# Side-chain chemistry at a nanobody interface with a PIN-family toxin

The site considered here poses a problem of mixed chemistry. It lies mostly on helices, where exposed aromatic rings sit beside acidic side chains and backbone polar groups. A binder must cover the rings without stranding the polar atoms between them. The target is a putative PIN-family toxin component of a toxin-antitoxin system from Pseudomonadota, possibly one domain of the protein, and the binder is a nanobody. All structures and binding outcomes below are computed by a model, not measured.

Target sequence: MRVVLDTNVVVSGLMLPASRPGRILAAWEAGLFLLVTSDDLLAELADVLDQPKIRRRVRWSKDSIDDYVSTMRAFSHVVNARQYRRPIVRDINDDIVLATMVAGRADWLVTGDKDFLVLAEGYPILSPAAFWLRHGW

Starting nanobody: QVQLQESGGGLVQAGGSLRLSCAASGSIFGGFFMTWYRQAPGKQREWVATMQGSGRTAYASSVEGRFTLSRDNAKNTVYLQMNSLKPEDTAVYYCNLLRQGREYWGQGTQVTVSS

Folding the sequences together gives this model.
Amino acid sequence: MRVVLDTNVVVSGLMLPASRPGRILAAWEAGLFLLVTSDDLLAELADVLDQPKIRRRVRWSKDSIDDYVSTMRAFSHVVNARQYRRPIVRDINDDIVLATMVAGRADWLVTGDKDFLVLAEGYPILSPAAFWLRHGW
Amino acid sequence: QVQLQESGGGLVQAGGSLRLSCAASGSIFGGFFMTWYRQAPGKQREWVATMQGSGRTAYASSVEGRFTLSRDNAKNTVYLQMNSLKPEDTAVYYCNLLRQGREYWGQGTQVTVSS
Repeated sequence: MRVVLDTNVVVSGLMLPASRPGRILAAWEAGLFLLVTSDDLLAELADVLDQPKIRRRVRWSKDSIDDYVSTMRAFSHVVNARQYRRPIVRDINDDIVLATMVAGRADWLVTGDKDFLVLAEGYPILSPAAFWLRHGW
Repeated sequence: QVQLQESGGGLVQAGGSLRLSCAASGSIFGGFFMTWYRQAPGKQREWVATMQGSGRTAYASSVEGRFTLSRDNAKNTVYLQMNSLKPEDTAVYYCNLLRQGREYWGQGTQVTVSS
């Protein structure tokens, strides 16, 4: 099963390990699904983890952020999403997470973003809660 | 909490072999990554190899083909078999466990490869 995780799902999982995002990250760490990502999403994750408010919560050094992102890259299916950018949602032009989902032929995109969740009728998009309920490890 | 204990370091001649062990103890459930890093004096820490909870592995290009990760699930231990050792492999080797946003580090084990 190939899954894209929105950046905020990853960050929430790191801050709150017992939450549904946290349990989804634990499933990935166990190898229960293949994480699909792109260098653009990995760069976004690194930038968000380095923000002062996030660094105070997660308490990682810059080296630990770089180690985590490098590990994620090594244990994910990394795709080039820039050639697959499509304006699927007019208010989210050139969104890299949707392009990554398409380029990687992901079975699911997991996101809490309501702008993506309104597309669920036509696209394989689930909230963290809905994904956990459906696949429940 | 998780505790890590490395062992198996020592002095070996170039071309020789060593097997490092990283034993994890404590409350370990769910998935995690086990990683070996190394650091020579005056140099930055270098990634060596990582194992995912599934047993899937990745290696740095400098060690690929010479070093092999393996795992004993009954002992919660990951091994690094180091073959064809070179003086450039001389370093303190550190075991790291990453689980749910938490990092755990061992104390390190010295590997010295003489020419």

Numbering runs sequentially along each chain and follows no antibody scheme. Every swap is made in the binder, and each design is compared with the current lead, initially the starting nanobody.

In the starting model, the binder's CDR1 and CDR2 face the target's Trp28 to Gly31, Thr71 and Phe75. CDR3 runs past the target's Pro17, Trp60, Ser64 and Tyr68. From the framework, Tyr37 hydrogen-bonds to the target's Asp67 and Arg45 forms a salt bridge with it.

## The surface around the target's Trp28 and Phe75

The first design combines F33H in CDR1 with T57W in CDR2 and is predicted to be a far worse binder than the current lead. The binder's Phe33 lies against the target's Trp28, Glu29, Thr71 and Phe75, whereas Thr57 only grazes Phe75. The variant yields no reliable pose, so the smaller, polar histidine and the bulky tryptophan cannot be judged separately.

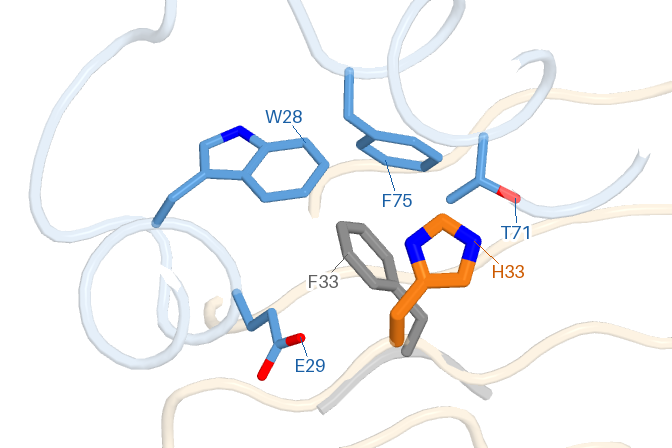
F33H laid onto the earlier design's pose, with the old side chain gray, the new one orange and the target's Trp28, Glu29, Thr71 and Phe75 blue. Each close-up shows one of several predicted models, with close polar atoms joined by dashes; some don't hold up in repeat predictions, and the text doesn't count them.

With F33R and S54D, the modelled hold on the target is much looser. Arg33 hydrogen-bonds to the target's Thr71 and still meets Glu29 and Phe75, but leaves Trp28. In CDR2, Asp54 rests on the target's Gly31 and lacks the serine's backbone hydrogen bond to Ala30. Either new charge could be responsible.

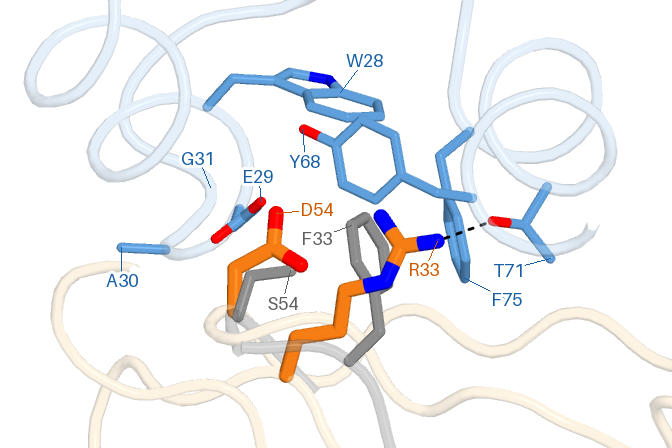
F33R and S54D beside the target's Trp28, Glu29, Ala30, Gly31, Thr71 and Phe75.

Predicted affinity is severely compromised by Q52M. The binder's Gln52, in CDR2, hydrogen-bonds to the backbone of the target's Trp28 and lies against Gly31 and Phe75. With methionine, the model finds no dependable placement for the nanobody. Methionine has similar reach but no amide, which suggests that the polar tip matters.

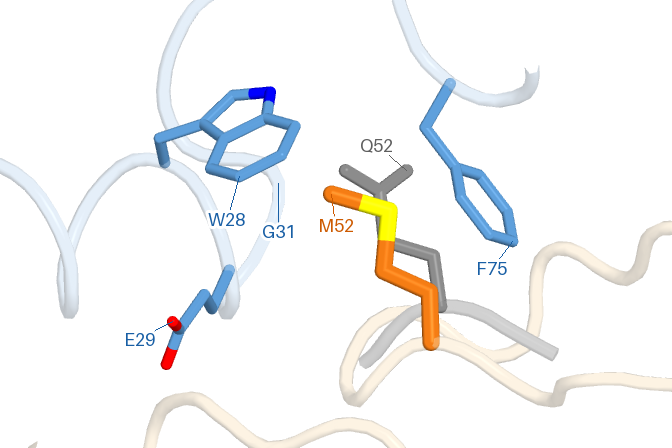
Q52M near the target's Trp28, Glu29, Gly31 and Phe75.

## The rim from the target's Pro17 to Gly31

Were the binder to take on G31K and Q100R, the expected result would be a loss of binding. Its CDR1 position 31 only skims the target as either residue. In CDR3, Gln100 touches the target's Pro17 and Ala26 and has a backbone hydrogen bond to Glu29. Arg100 keeps the packing but bonds to the Pro17 backbone instead. These modest changes do not clearly explain the decline.

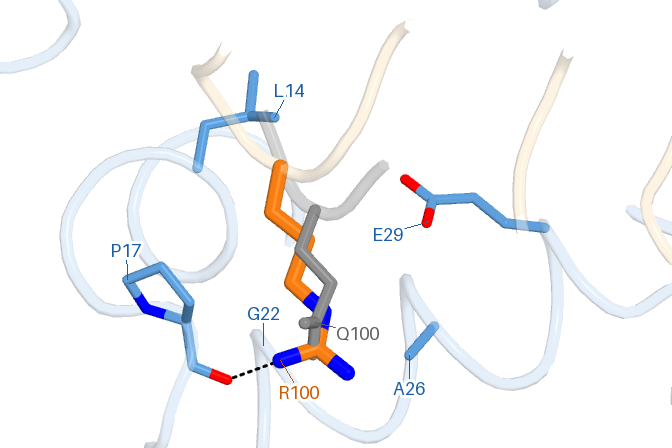
Q100R with the target's Leu14, Pro17, Gly22, Ala26 and Glu29.

The computed effect of G53D with T57I is about neutral. The binder's Gly53, in CDR2, shares a backbone hydrogen bond with the target's Glu29. Asp53 loses it, and the neighboring bond from Ser54 to the target's Ala30 also goes. Ile57, like threonine, hardly reaches Phe75. Those bonds appear dispensable in this combination, but the lead is unchanged.

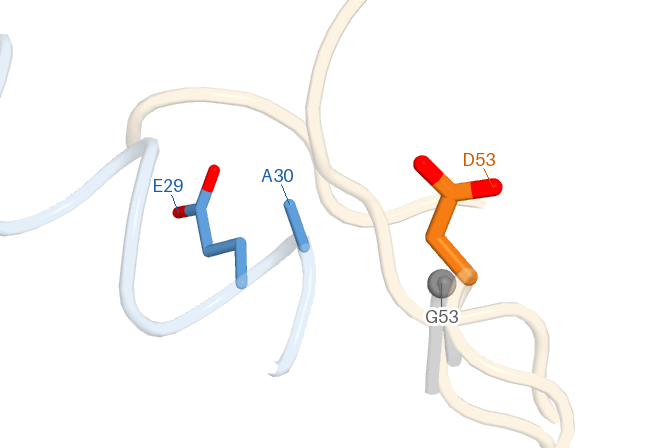
G53D next to the target's Glu29 and Ala30.

The S54Y design is predicted to bind less well than the current lead. Tyrosine leans on the target's Ala30 in place of the serine's backbone hydrogen bond. Since the preceding design loses that bond without evident cost, the ring's bulk may be the difficulty.

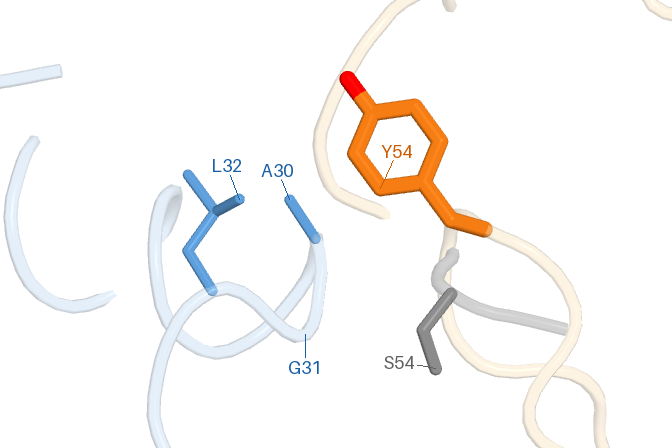
S54Y alongside the target's Ala30, Gly31 and Leu32.

Q52N together with Q100G leaves a far looser predicted grip. Asn52 still touches the target's Phe75 but loses Gly31 and the bond to the Trp28 backbone, while Gly100 retains only glancing contact with Pro17 and Glu29. Neither swap is isolated, though an amide one carbon too short would fit the Q52M result.

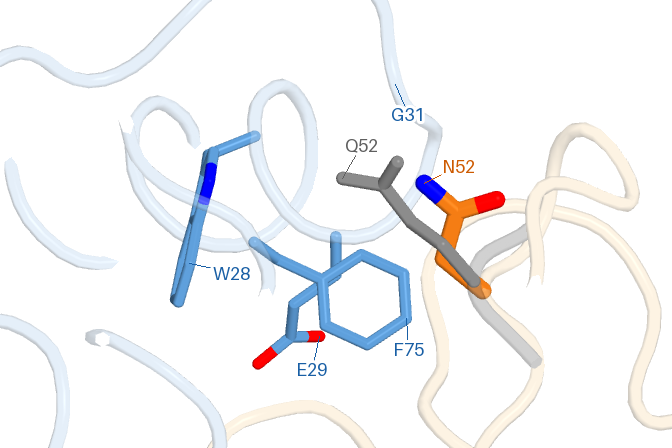
Q52N with the target's Trp28, Glu29, Gly31 and Phe75.

## CDR1 and CDR3 across the helical face

F33I sharply compromises computed affinity. No credible pose emerges to replace the phenylalanine's fit against the target's Trp28, Glu29, Thr71 and Phe75. Because this swap stands alone and isoleucine is also nonpolar, hydrophobicity by itself seems insufficient here.

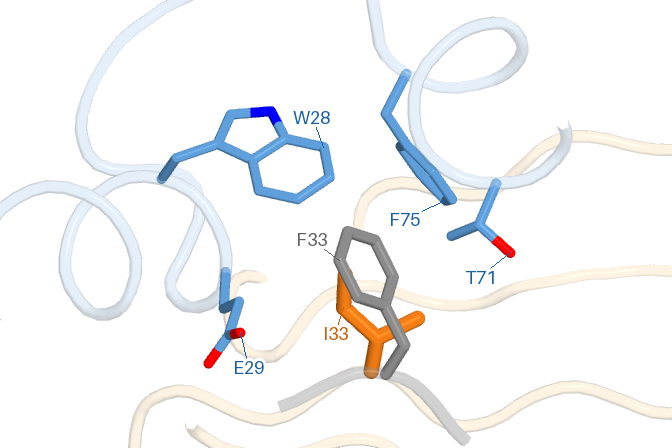
F33I near the target's Trp28, Glu29, Thr71 and Phe75.

Adopting F29S and Q100D is expected to improve binding, and this design becomes the current lead. The binder's position 29, in CDR1, makes no lasting contact before or after. Asp100 gives up the glutamine's contacts and sits near the like-charged Glu29 of the target, while the binder's Leu98 gains Trp60. That gain also occurs in Designs with F33R, Q100R and Q100G, all predicted weaker, so the contacts leave the improvement unexplained.

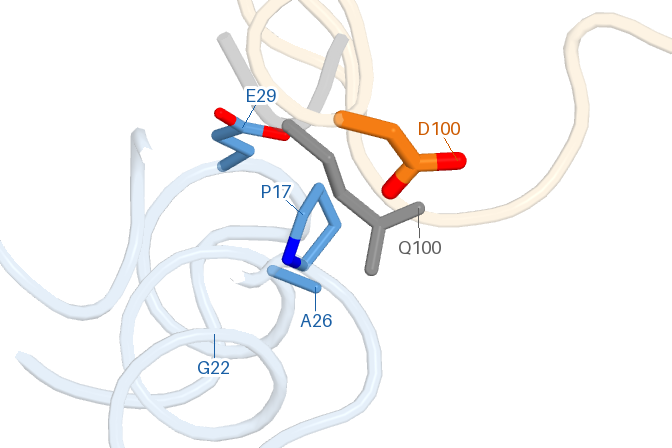
Q100D with the target's Pro17, Gly22, Ala26 and Glu29.

The modelled effect of E103F is favorable, and the swap joins the lead. The binder's Glu103, in CDR3, hydrogen-bonds to the target's Ser64. Phenylalanine instead spreads over Trp60, Ser64, Asp67 and Tyr68. The binder's Leu98 leaves Trp60 as Gly101 forms a backbone hydrogen bond to it. Covering this aromatic patch plausibly outweighs the lost polar contact in this background.

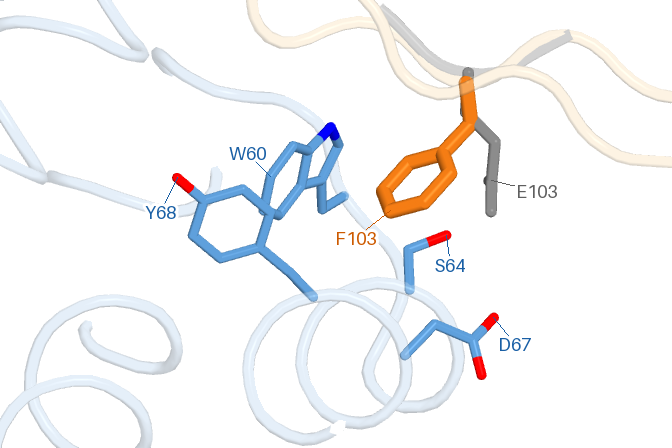
E103F beside the target's Trp60, Ser64, Asp67 and Tyr68.

## The binder's CDR1 and CDR2 around the target's Glu29

The F33V design is predicted to be a much poorer binder than the current lead. Valine keeps the target's Glu29 and Thr71 but reaches neither Trp28 nor Phe75. The binder's framework Trp47 picks up Ala74 and Ser54 regains its bond to Ala30, apparently without making up for the aromatic contacts.

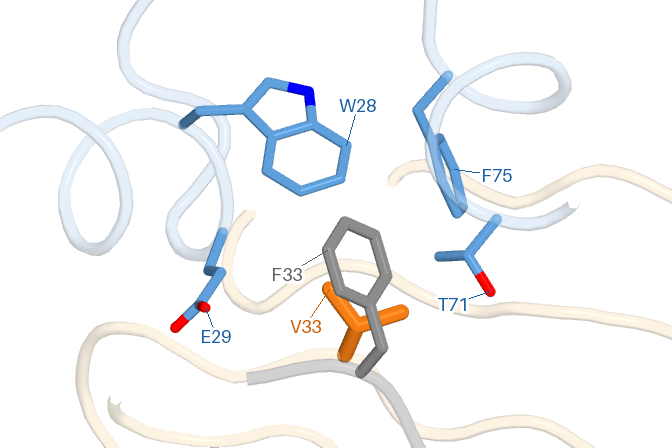
F33V with the target's Trp28, Glu29, Thr71 and Phe75.

With G53R, the computed hold is looser. Arginine rests on the target's Ala30, and the glycine's backbone bond to Glu29 disappears. The design containing G53D tolerates that same loss, so arginine's length or positive charge is the likelier cause.

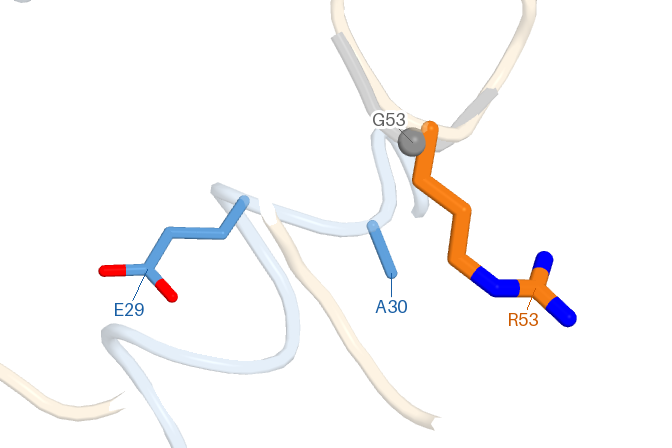
G53R next to the target's Glu29 and Ala30.

Predicted affinity falls steeply with F33G, and no trustworthy pose is obtained. Removing the side chain would leave nothing to fill the space between the target's Trp28 and Phe75, and might also make CDR1 more flexible.

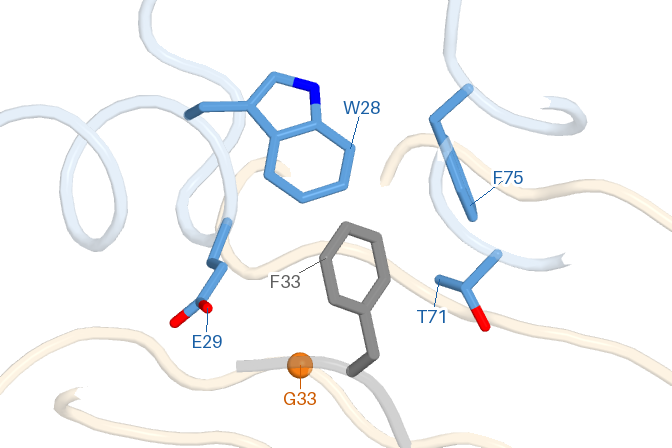
F33G near the target's Trp28, Glu29, Thr71 and Phe75.

Should the binder acquire G30V, it would be expected to lose affinity. Its Gly30, in CDR1, just brushes the target's Ala30. Valine makes fuller contact there, but the binder's Gly53 loses its bond to Glu29. The branched side chain may displace the neighboring loop or restrict a backbone shape that glycine allows.

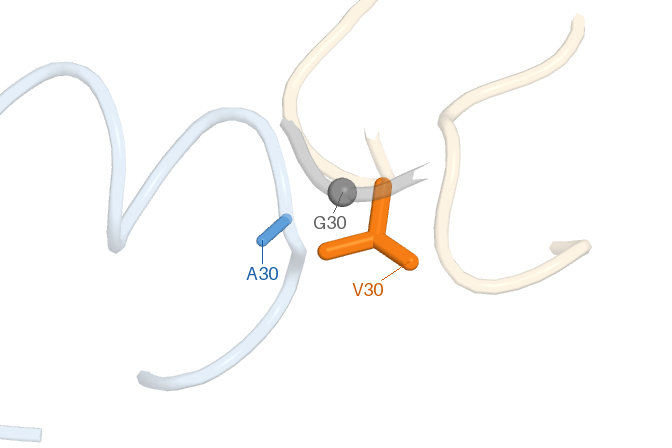
G30V beside the target's Ala30.

The predicted effect of F33L with T57L is detrimental. Leu33 keeps the target's Trp28, Glu29 and Thr71 but misses Phe75, which Leu57 scarcely touches. Further off, the binder's Trp47 gains Ala74 while Phe103 loses Asp67 and Tyr68. The decline is milder than with valine or isoleucine, perhaps because leucine better approximates the ring, although the second swap clouds the comparison.

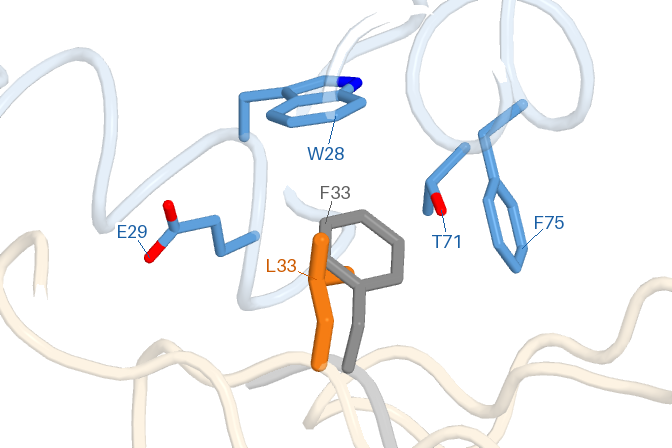
F33L with the target's Trp28, Glu29, Thr71 and Phe75.

## The aromatic patches at the target's Trp60 and Trp28

The design carrying I28L and L98F is predicted to be a better binder and takes over as the current lead. The binder's position 28, in CDR1, has no persistent target contact with either side chain. In CDR3, Leu98 meets only the target's Tyr68, whereas Phe98 also spans Glu29 and Trp60. The binder's Asp100 is no longer close to Glu29. Broader packing and less repulsion are plausible causes, but the swaps are not tested apart.

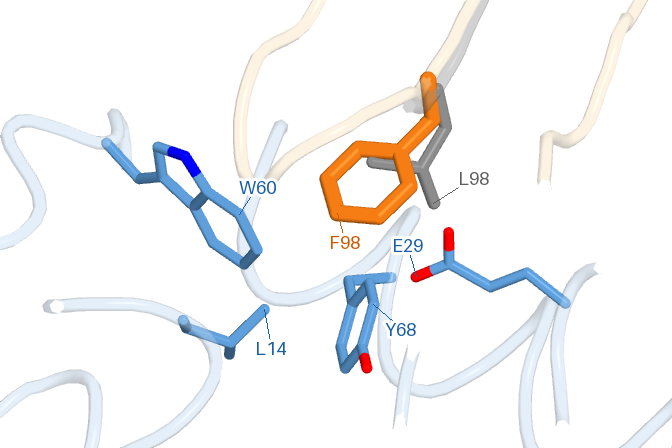
L98F with the target's Leu14, Glu29, Trp60 and Tyr68.

F33M with D100I greatly loosens the modelled hold. Met33 touches the same target residues as phenylalanine, and Ile100 settles against the target's Pro17, Gly22 and Leu25, where aspartate makes little contact. The contacts do not account for the loss. A flexible chain may substitute poorly for a flat ring, or isoleucine may disturb CDR3.

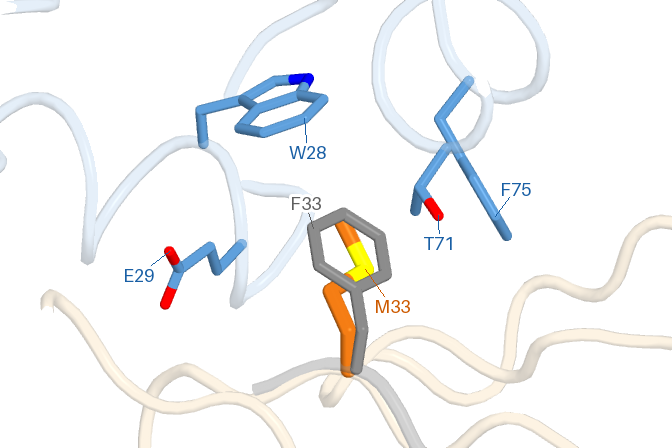
F33M near the target's Trp28, Glu29, Thr71 and Phe75.

The reversion F103E leaves predicted affinity essentially unaltered, and the lead keeps Phe103. In that lead the ring covers only the target's Trp60 and Ser64. Glutamate restores the hydrogen bond to Ser64 but lies near the like-charged Asp67, while the binder's Phe98 trades Glu29 for Asp67. With Phe98 already on Trp60 and Tyr68, a second ring may be largely redundant.

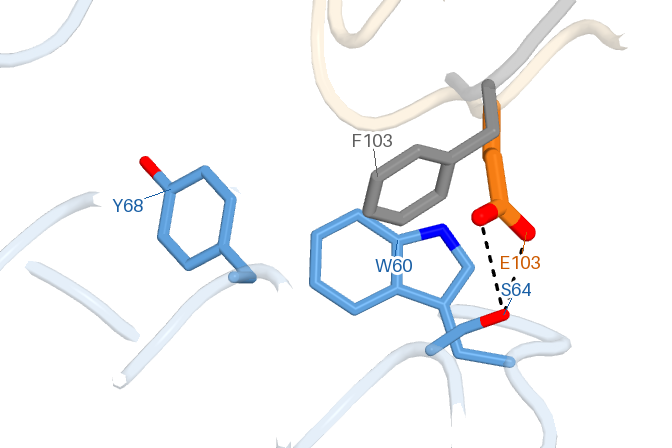
F103E beside the target's Trp60, Ser64 and Tyr68.

## What the target asks of a binder

The best design overall carries I28L, F29S, L98F, Q100D and E103F. It is predicted to bind far better than the starting nanobody, with a confidently modelled interface.

Final nanobody: QVQLQESGGGLVQAGGSLRLSCAASGSLSGGFFMTWYRQAPGKQREWVATMQGSGRTAYASSVEGRFTLSRDNAKNTVYLQMNSLKPEDTAVYYCNLFRDGRFYWGQGTQVTVSS

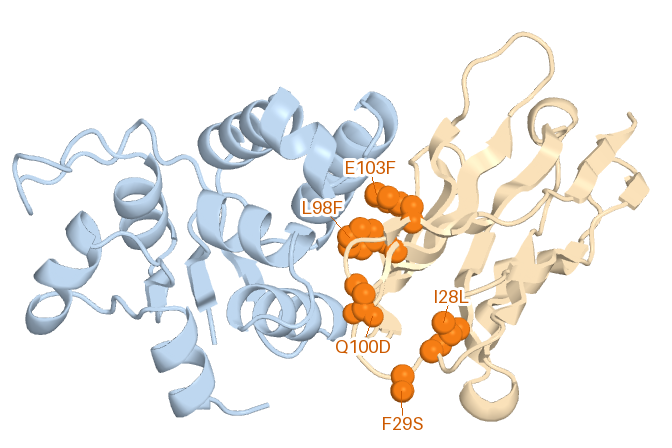
The whole final complex, with the target pale blue, the binder pale orange and the side chains that differ from the start as orange spheres.

The predictions favor phenylalanine at binder position 33, between the target's Trp28 and Phe75, and glutamine at 52, whose amide reaches the Trp28 backbone. Every design altering either fares worse. In CDR3 they favor aromatic cover of the target's Trp60 and Tyr68 from position 98 or 103, with no clear need for both once Phe98 is present. The binder's Thr50, Arg56 and Ala58 also surround Phe75, and Tyr37 and Arg45 meet Asp67, though no swap tests them.

The predictions disfavor small or branched side chains at 33 and bulky ones at binder positions 30, 53 and 54, near the target's Ala30. Asp100 is compatible with the best predicted binding, but its own contribution is unresolved, as are those of Leu28 and Ser29. Added contact at the rim does not reliably help. What the model favors is well-fitted rings on the target's aromatic patches, a glutamine long enough to bond to its backbone, and compact residues along the edge.